Side-chain replacements in a nanobody against a family I36 peptidase inhibitor

The starting design was a nanobody (VHH) of 113 residues, modelled against a family I36 peptidase inhibitor from Streptomycetaceae. The structures and binding effects described here are plausible, but all were computed rather than measured.

Target sequence: MHGFGYKRAAAAAAATAAGLLLGLAPTSASATSGPIAVDRGDSRCTTAGSLCVFETEWFTGRTALYRDVDTDCVTAPYGILANINMTDRPVTFYKNTDCTGPSTTEPAGNLHSWKSLGPMYSFHA

Starting design: DVQLQASGGGSVQAGGSLRLSCVASQNLDEFVSMGWYRQVPGSQRERVALILDIYTAYAGSVEGRFTISRDNAKNSIYLQMNNLKPEDSAVYYCRASHDDDYWGQGTQVTVSS

Here is the predicted structure of the unmutated complex.
Amino acid sequence: MHGFGYKRAAAAAAATAAGLLLGLAPTSASATSGPIAVDRGDSRCTTAGSLCVFETEWFTGRTALYRDVDTDCVTAPYGILANINMTDRPVTFYKNTDCTGPSTTEPAGNLHSWKSLGPMYSFHA
Amino acid sequence: DVQLQASGGGSVQAGGSLRLSCVASQNLDEFVSMGWYRQVPGSQRERVALILDIYTAYAGSVEGRFTISRDNAKNSIYLQMNNLKPEDSAVYYCRASHDDDYWGQGTQVTVSS
């Protein structure tokens, strides 16, 4: 089990600007790439390493693609009622926008919809 | 009450083919996703193939050899398994999902060298 191999889930991408340091607040950046709005049926939603989240329980509506999903909380662009988790780790979806509250976890390589639970508004791996 | 009945398993020599069938007790359109999983004793159940609307996904170890399909008129999904290898030997389970997961009873596939 090597989840600790991510020494920093939020390392980096924006850190170059913080090199001036004096008066700049540190920027926190998720390693998670996305969202990328995609059309229904986009083949990237079944590609290894991708997470797609869907507005409806039928895997339709607004569809957002993410890659490199890590332990940092991601606020969803809309209420999520379905997902395809082609990443290599479980992804936990939460009712609140800040990865708190009731949750459900999607195993790696799996997919669900959760109409009865209602929409989810944040997630992390 | 959802029931899934898997069949079509059996013994075959390496390089052979089998076709698994899974019959649902209700229209397939009532499910948002369906698929096939497999399990060997002592291991967790692993995804083999998924079908959901126009999306399909396969385990890397079976891609190009296995094909999932559906026939709504027969309330059935299928797994065509070609070029079978000994490591494909497992109990195969069909799954259907809408909110909850529904699983069929397994069908044994045994591939001998």

Numbering runs sequentially along each chain and follows no antibody scheme. In the binder's CDR2, Y55 lay against target G41, C45, T46, F54 and I84 and hydrogen-bonded to the G41 backbone. Binder D53 formed a salt bridge with target R40, while binder L50, L52, I54 and A57 supplied further packing. CDR1 met target W58 and F59, and CDR3 reached W58 and the stretch from L111 to S116. Framework residues Y37 and R47 hydrogen-bonded to target N110 and the G109 backbone, respectively.

Each variant carried one replacement in the template, meaning the best design up to that point. Only a predicted improvement changed the template.

1. D99N replaced a CDR3 aspartate that rested against target K115 and S116, hydrogen-bonding to their backbone and to the S116 side chain. The predicted effect on binding was detrimental, and D99 stayed. The variant could not be placed reliably on the target. Asparagine has nearly the same shape but no charge, which suggested that the carboxylate mattered beside the backbone amides and the lysine.

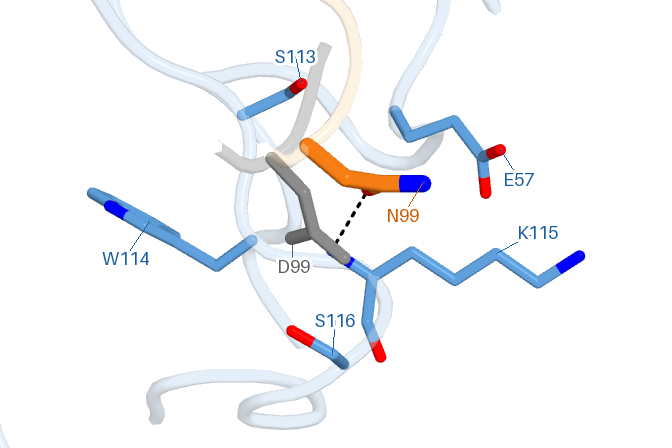
D99N near target E57 and S113 to S116, with the old side chain in gray, the new one in orange and target residues in blue. Each close-up shows one of several predicted models, with close polar atoms joined by dashes; the text goes by what most predictions agree on, which may be fewer bonds.

2. V32K put a lysine in CDR1 where valine had leaned on target W58 and F59. When it was introduced into the template, modelled binding was weakened, and the lysine was dropped. No dependable binding arrangement emerged. A long, charged side chain was probably hard to accommodate against these aromatic rings.

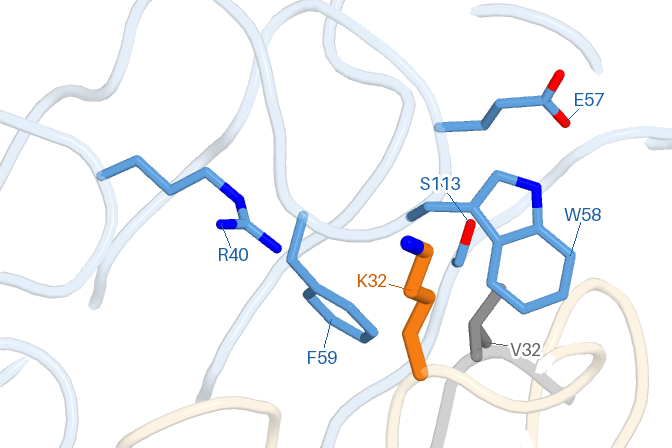
V32K with target R40, E57, W58, F59 and S113.

3. S33R exchanged a CDR1 serine that only grazed target L111. Under this replacement the interface was predicted to become weaker, so serine remained. The variant's position on the target was uncertain, leaving no contacts to interpret. Arginine may have been too large, or too highly charged, for a site beside a leucine.

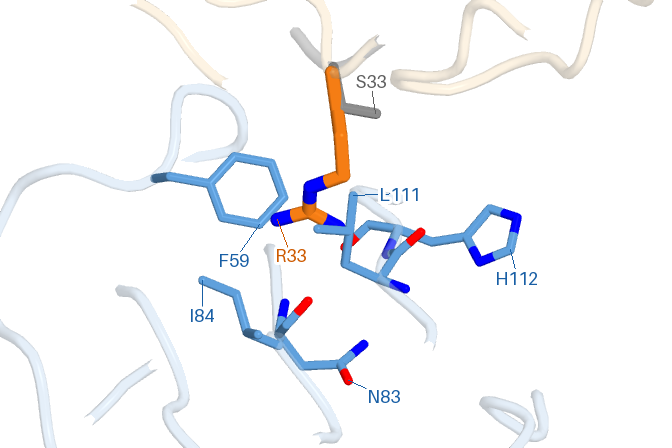
S33R, with the variant laid onto the template's pose, beside target F59, N83, I84, L111 and H112.

4. S97N altered a CDR3 serine that had no lasting contact with the target. Against the template, the variant was computed to be equivalent and was not kept. The asparagine brushed target H112 and S113, while binder I54 lost its packing against target R40. Such marginal new contact apparently offered no net gain.

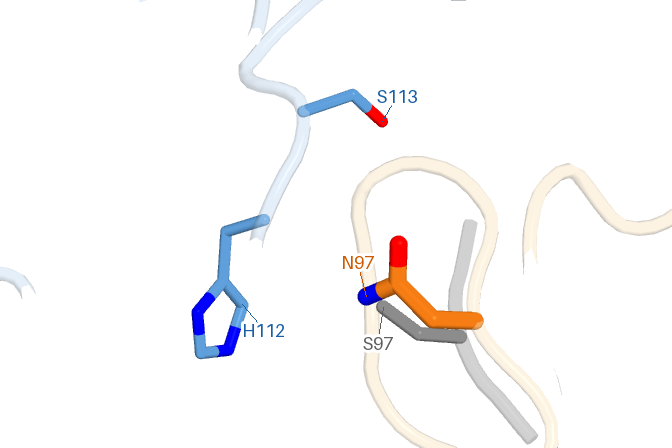
S97N beside target H112 and S113.

5. E30M replaced a CDR1 glutamate at the fringe of target W58. The predicted effect on binding was neutral, and the template stood. Methionine made equally faint contact, and the salt bridge from binder D53 to target R40 was lost. Position 30 seemed too peripheral for a hydrophobic side chain to find useful packing.

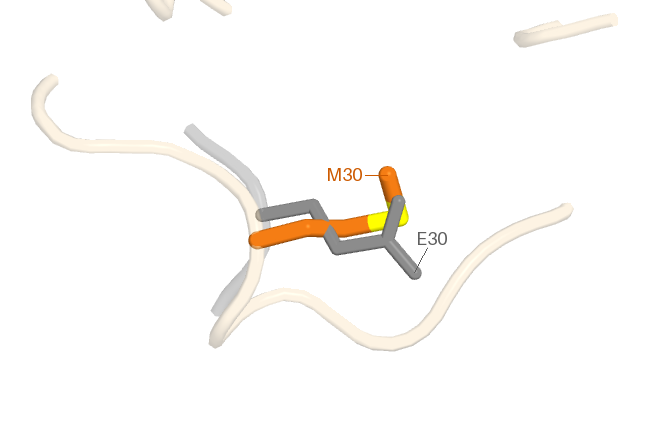
E30M, with no target residue close enough to be drawn.

6. S33L put a hydrophobic residue in place of the serine that skimmed target L111. With leucine in the template, predicted binding was weakened, and the variant was set aside. It had no well-defined placement on the target. Since both leucine and arginine did worse than serine, bulk or loss of the hydroxyl was a likelier cause than charge alone.

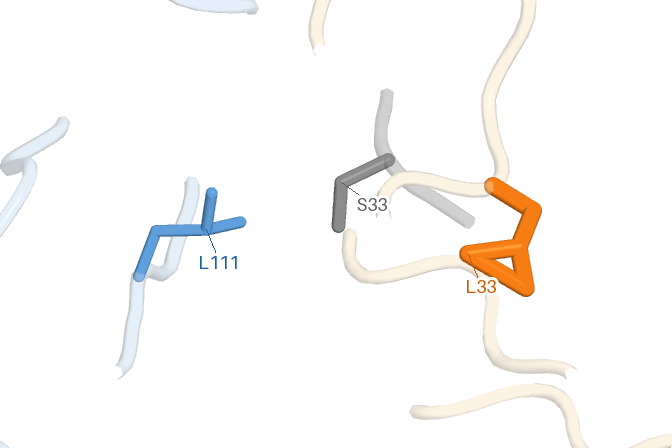
S33L beside target L111.

7. V32A trimmed the valine lying against target W58 and F59 to a methyl side chain. The interface was predicted to become far stronger, and this variant became the template. Alanine still touched both aromatic residues, although binder L52 lost contact with target L111. The contacts alone did not explain so large a gain. Together with V32K, the result suggested a tight space that suited a small residue.

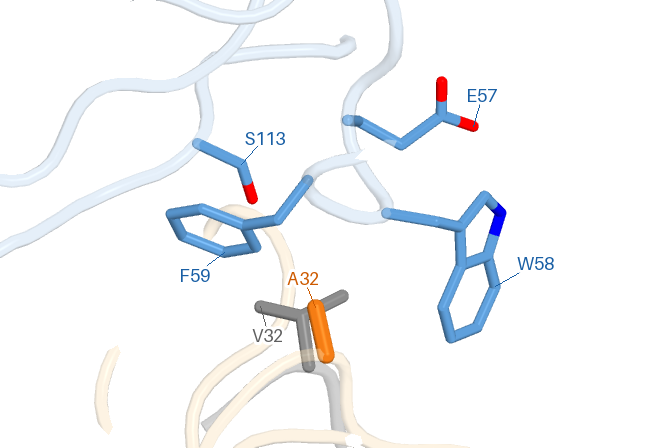
V32A with target E57, W58, F59 and S113.

8. I54V shortened a CDR2 isoleucine that sat against target R40 and G41. Compared with the template, the variant was computed to be far better, and V54 was carried forward with A32. Valine kept the same partners, and binder S33 and L52 now both pressed against target L111. Removing one carbon may have let the neighboring loops settle more closely onto the target.

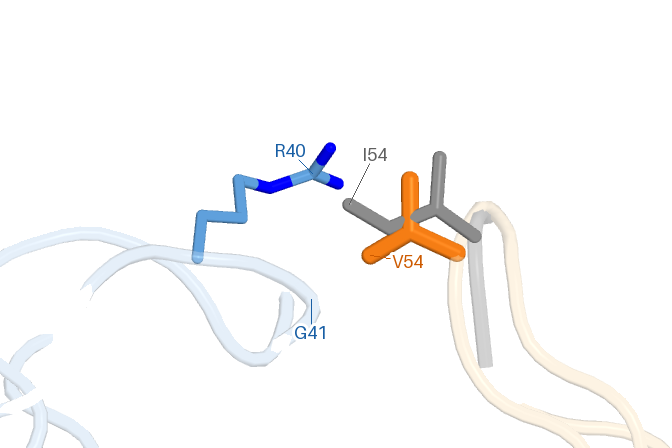
I54V against target R40 and G41.

9. A57F placed an aromatic ring in CDR2 where alanine by then touched target T46 and M86. The predicted effect on binding was strongly detrimental, and the ring was rejected. Phenylalanine kept those partners and reached target I84 and L111. However, binder S33 came away from L111, and the backbone of binder T56 lost a hydrogen bond to target T46. The rigid ring probably crowded the site, so its wider reach did not mean a better fit.

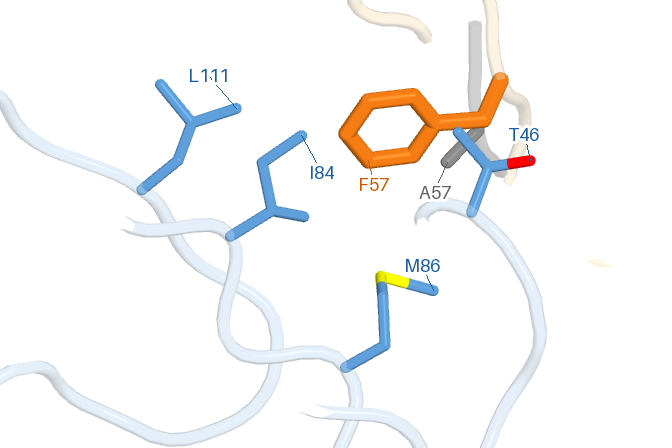
A57F among target T46, I84, M86 and L111.

10. A57I gave the same alanine, next to target T46 and M86, a branched aliphatic replacement. When it entered the template, modelled binding was left essentially unchanged, and the variant was not adopted. Isoleucine touched the same residues, and binder R95 gained a hydrogen bond to target N110. The binder's S33 packing and T56 hydrogen bond were lost, as with phenylalanine. Those losses therefore seemed insufficient to explain the cost of A57F, which pointed to the ring itself.

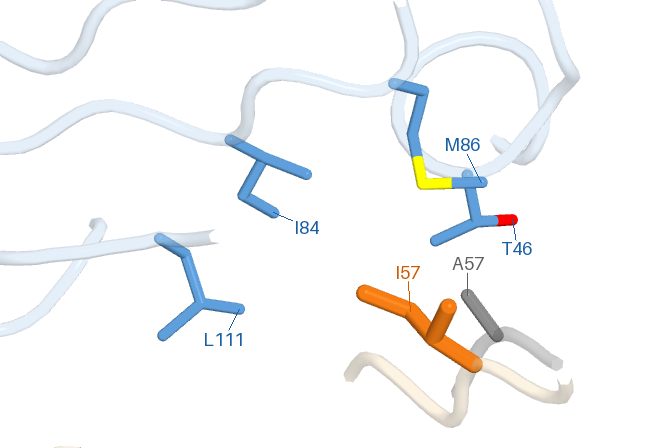
A57I among target T46, I84, M86 and L111.

11. D99Q substituted a longer, neutral amide for the aspartate that gripped target K115 and S116. Under this replacement the interface was predicted to become far weaker, and aspartate was retained. Glutamine preserved the hydrogen bonds to their backbone, as well as the bond from its own backbone to target S113. It lost the close packing and the bond to the S116 side chain. With D99N, this implied that the site preferred a compact, negatively charged group.

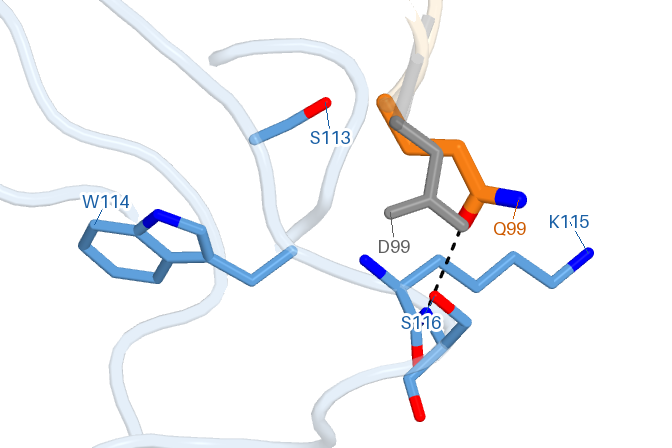
D99Q with target S113, W114, K115 and S116.

12. L52A cut back a CDR2 leucine that contacted target F59 and L111. Relative to the template, predicted binding was better, and A52 joined A32 and V54. Alanine still reached both partners. Binder S33 shifted from target L111 to F59, and binder L50 gained contact with target N110. Meanwhile binder V54 left target G41, and binder R95 lost its hydrogen bond to the target L111 backbone. The smaller residue apparently allowed a favorable repacking.

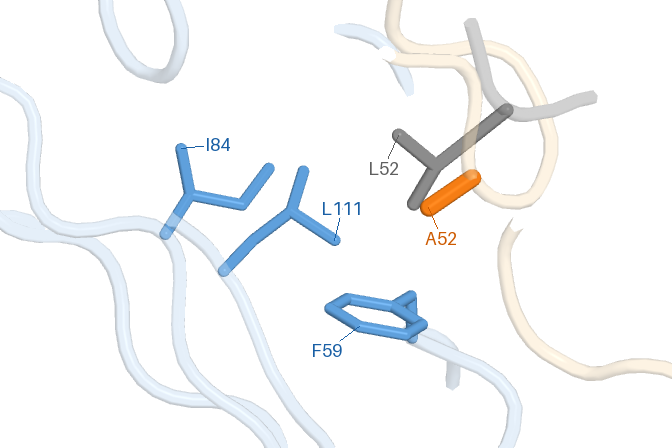
L52A with target F59, I84 and L111.

13. F31G removed a CDR1 ring that made only glancing contact with target W58. The computed effect on binding was detrimental, so F31 stayed. The glycine backbone hydrogen-bonded to target S113, and binder S33 gained packing and a hydrogen bond at target L111. However, binder A32, Y37 and A57 lost interactions with target W58, N110 and T46, respectively, and binder D29 approached the like charge of target E57. The phenylalanine may have held the loop in a shape that flexible glycine could not maintain.

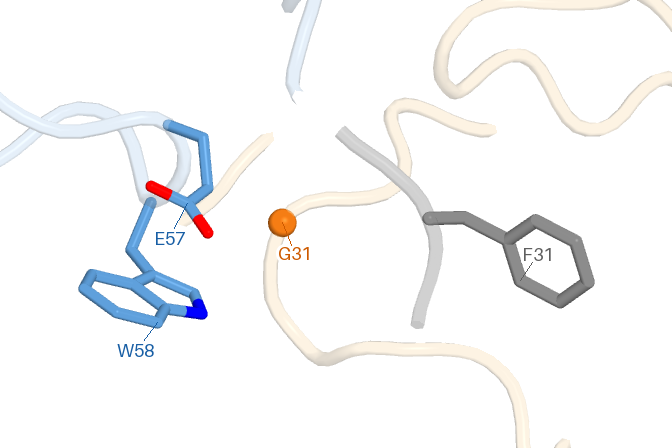
F31G, with the template laid onto the variant's pose, near target E57 and W58.

14. E30D shortened the glutamate at the edge of target W58 while keeping its charge. On its introduction, predicted binding was essentially unchanged, and E30 remained. Aspartate also scarcely reached the tryptophan. As with methionine, the side chain here seemed to contribute little to the interface.

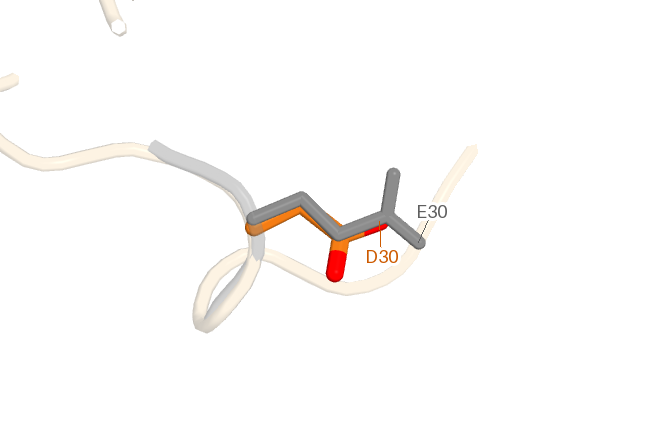
E30D, with no target residue near enough to be shown.

15. H98R replaced a CDR3 histidine that rested on target W58. The interface was predicted to become neither stronger nor weaker, and histidine was kept. Arginine maintained that packing, formed a salt bridge with target E57 and hydrogen-bonded through its backbone to target S113. It also came close to target K115, so attraction and repulsion may have cancelled.

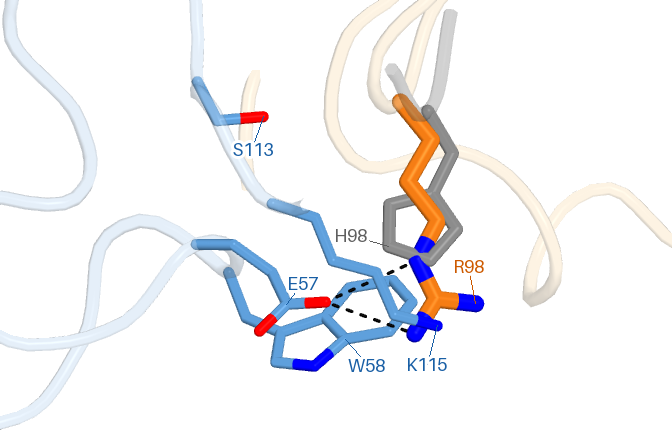
H98R with target E57, W58, S113 and K115.

16. L50M exchanged a CDR2 leucine lying against target N110 and L111 for a more flexible side chain. Set against the template, the variant was equivalent in predicted binding and went no further. Methionine kept both contacts. Binder S33 gained a hydrogen bond to the target L111 backbone, while binder A52 lost its packing there. Either medium-sized hydrophobic residue appeared to serve.

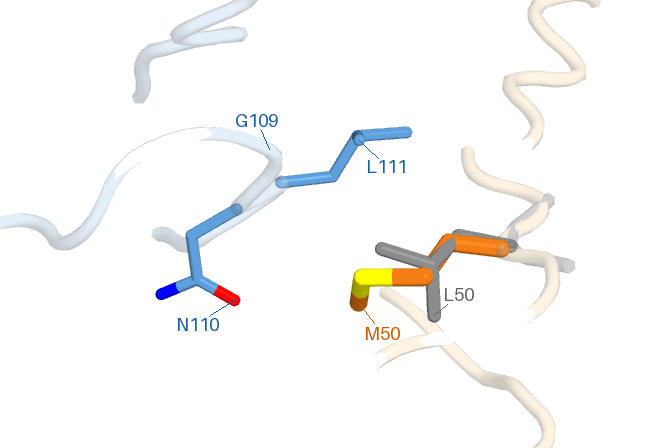
L50M beside target G109, N110 and L111.

17. A57I again replaced the alanine touching target T46 and M86, now in a template containing A52. The predicted effect on binding was favorable, and I57 was adopted. Isoleucine kept those partners and extended to target N110 and L111, while binder Y55 gained contact with target F59. Binder S33 left F59, and binder Y37 and L50 lost their interactions with N110. Only L52A distinguished this variant from variant 10, so the benefit depended on it, probably because removing the leucine had opened room near target L111.

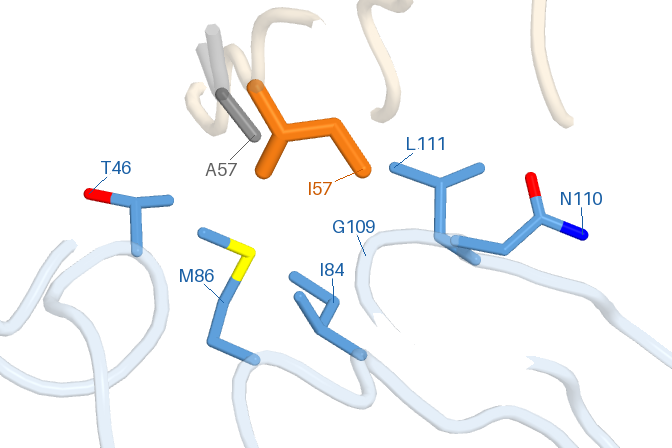
A57I with target T46, I84, M86, G109, N110 and L111.

The best design overall combined V32A, L52A, I54V and A57I. It was predicted to bind far better than the starting design, and its interface was modelled with confidence.

Final design: DVQLQASGGGSVQAGGSLRLSCVASQNLDEFASMGWYRQVPGSQRERVALIADVYTIYAGSVEGRFTISRDNAKNSIYLQMNNLKPEDSAVYYCRASHDDDYWGQGTQVTVSS

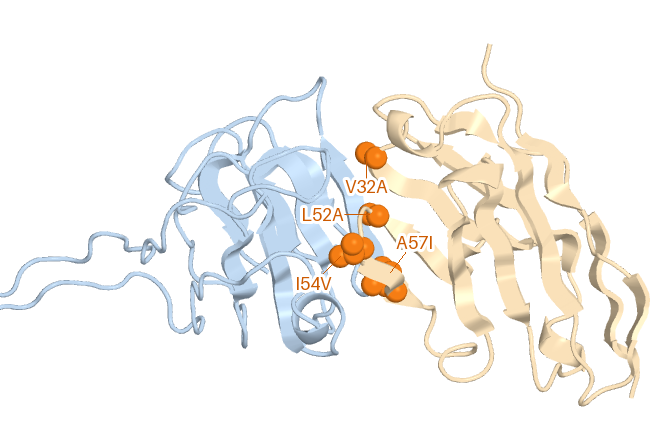
The whole final complex, with the target in pale blue, the binder in pale orange and the side chains that differ from the start as orange spheres.

The predictions favored an interface centered on the binder's CDR2. Y55 lay across target G41, C45, T46, F54, F59 and I84, and binder D53 paired with target R40, while framework R47 bonded to the target G109 backbone. These binder residues were never replaced, so their importance was inferred from contacts alone. In CDR3, aspartate at position 99 was preferred over either neutral amide for holding target K115 and S116, and histidine or arginine at 98 could cover target W58.

Elsewhere the predictions favored nonpolar side chains of closely matched size. These were alanine at binder position 32 against target W58, alanine at 52 against target F59 and L111, valine at 54 against target R40, and leucine or methionine at 50 beside target L111. Isoleucine at 57 helped only once position 52 was small, and the replacements at 30 and 97 made little difference. The changes predicted to be worth avoiding were lysine at 32, bulky residues at 33, phenylalanine at 57 (tried only alongside L52), glycine at 31 and loss of the carboxylate at 99.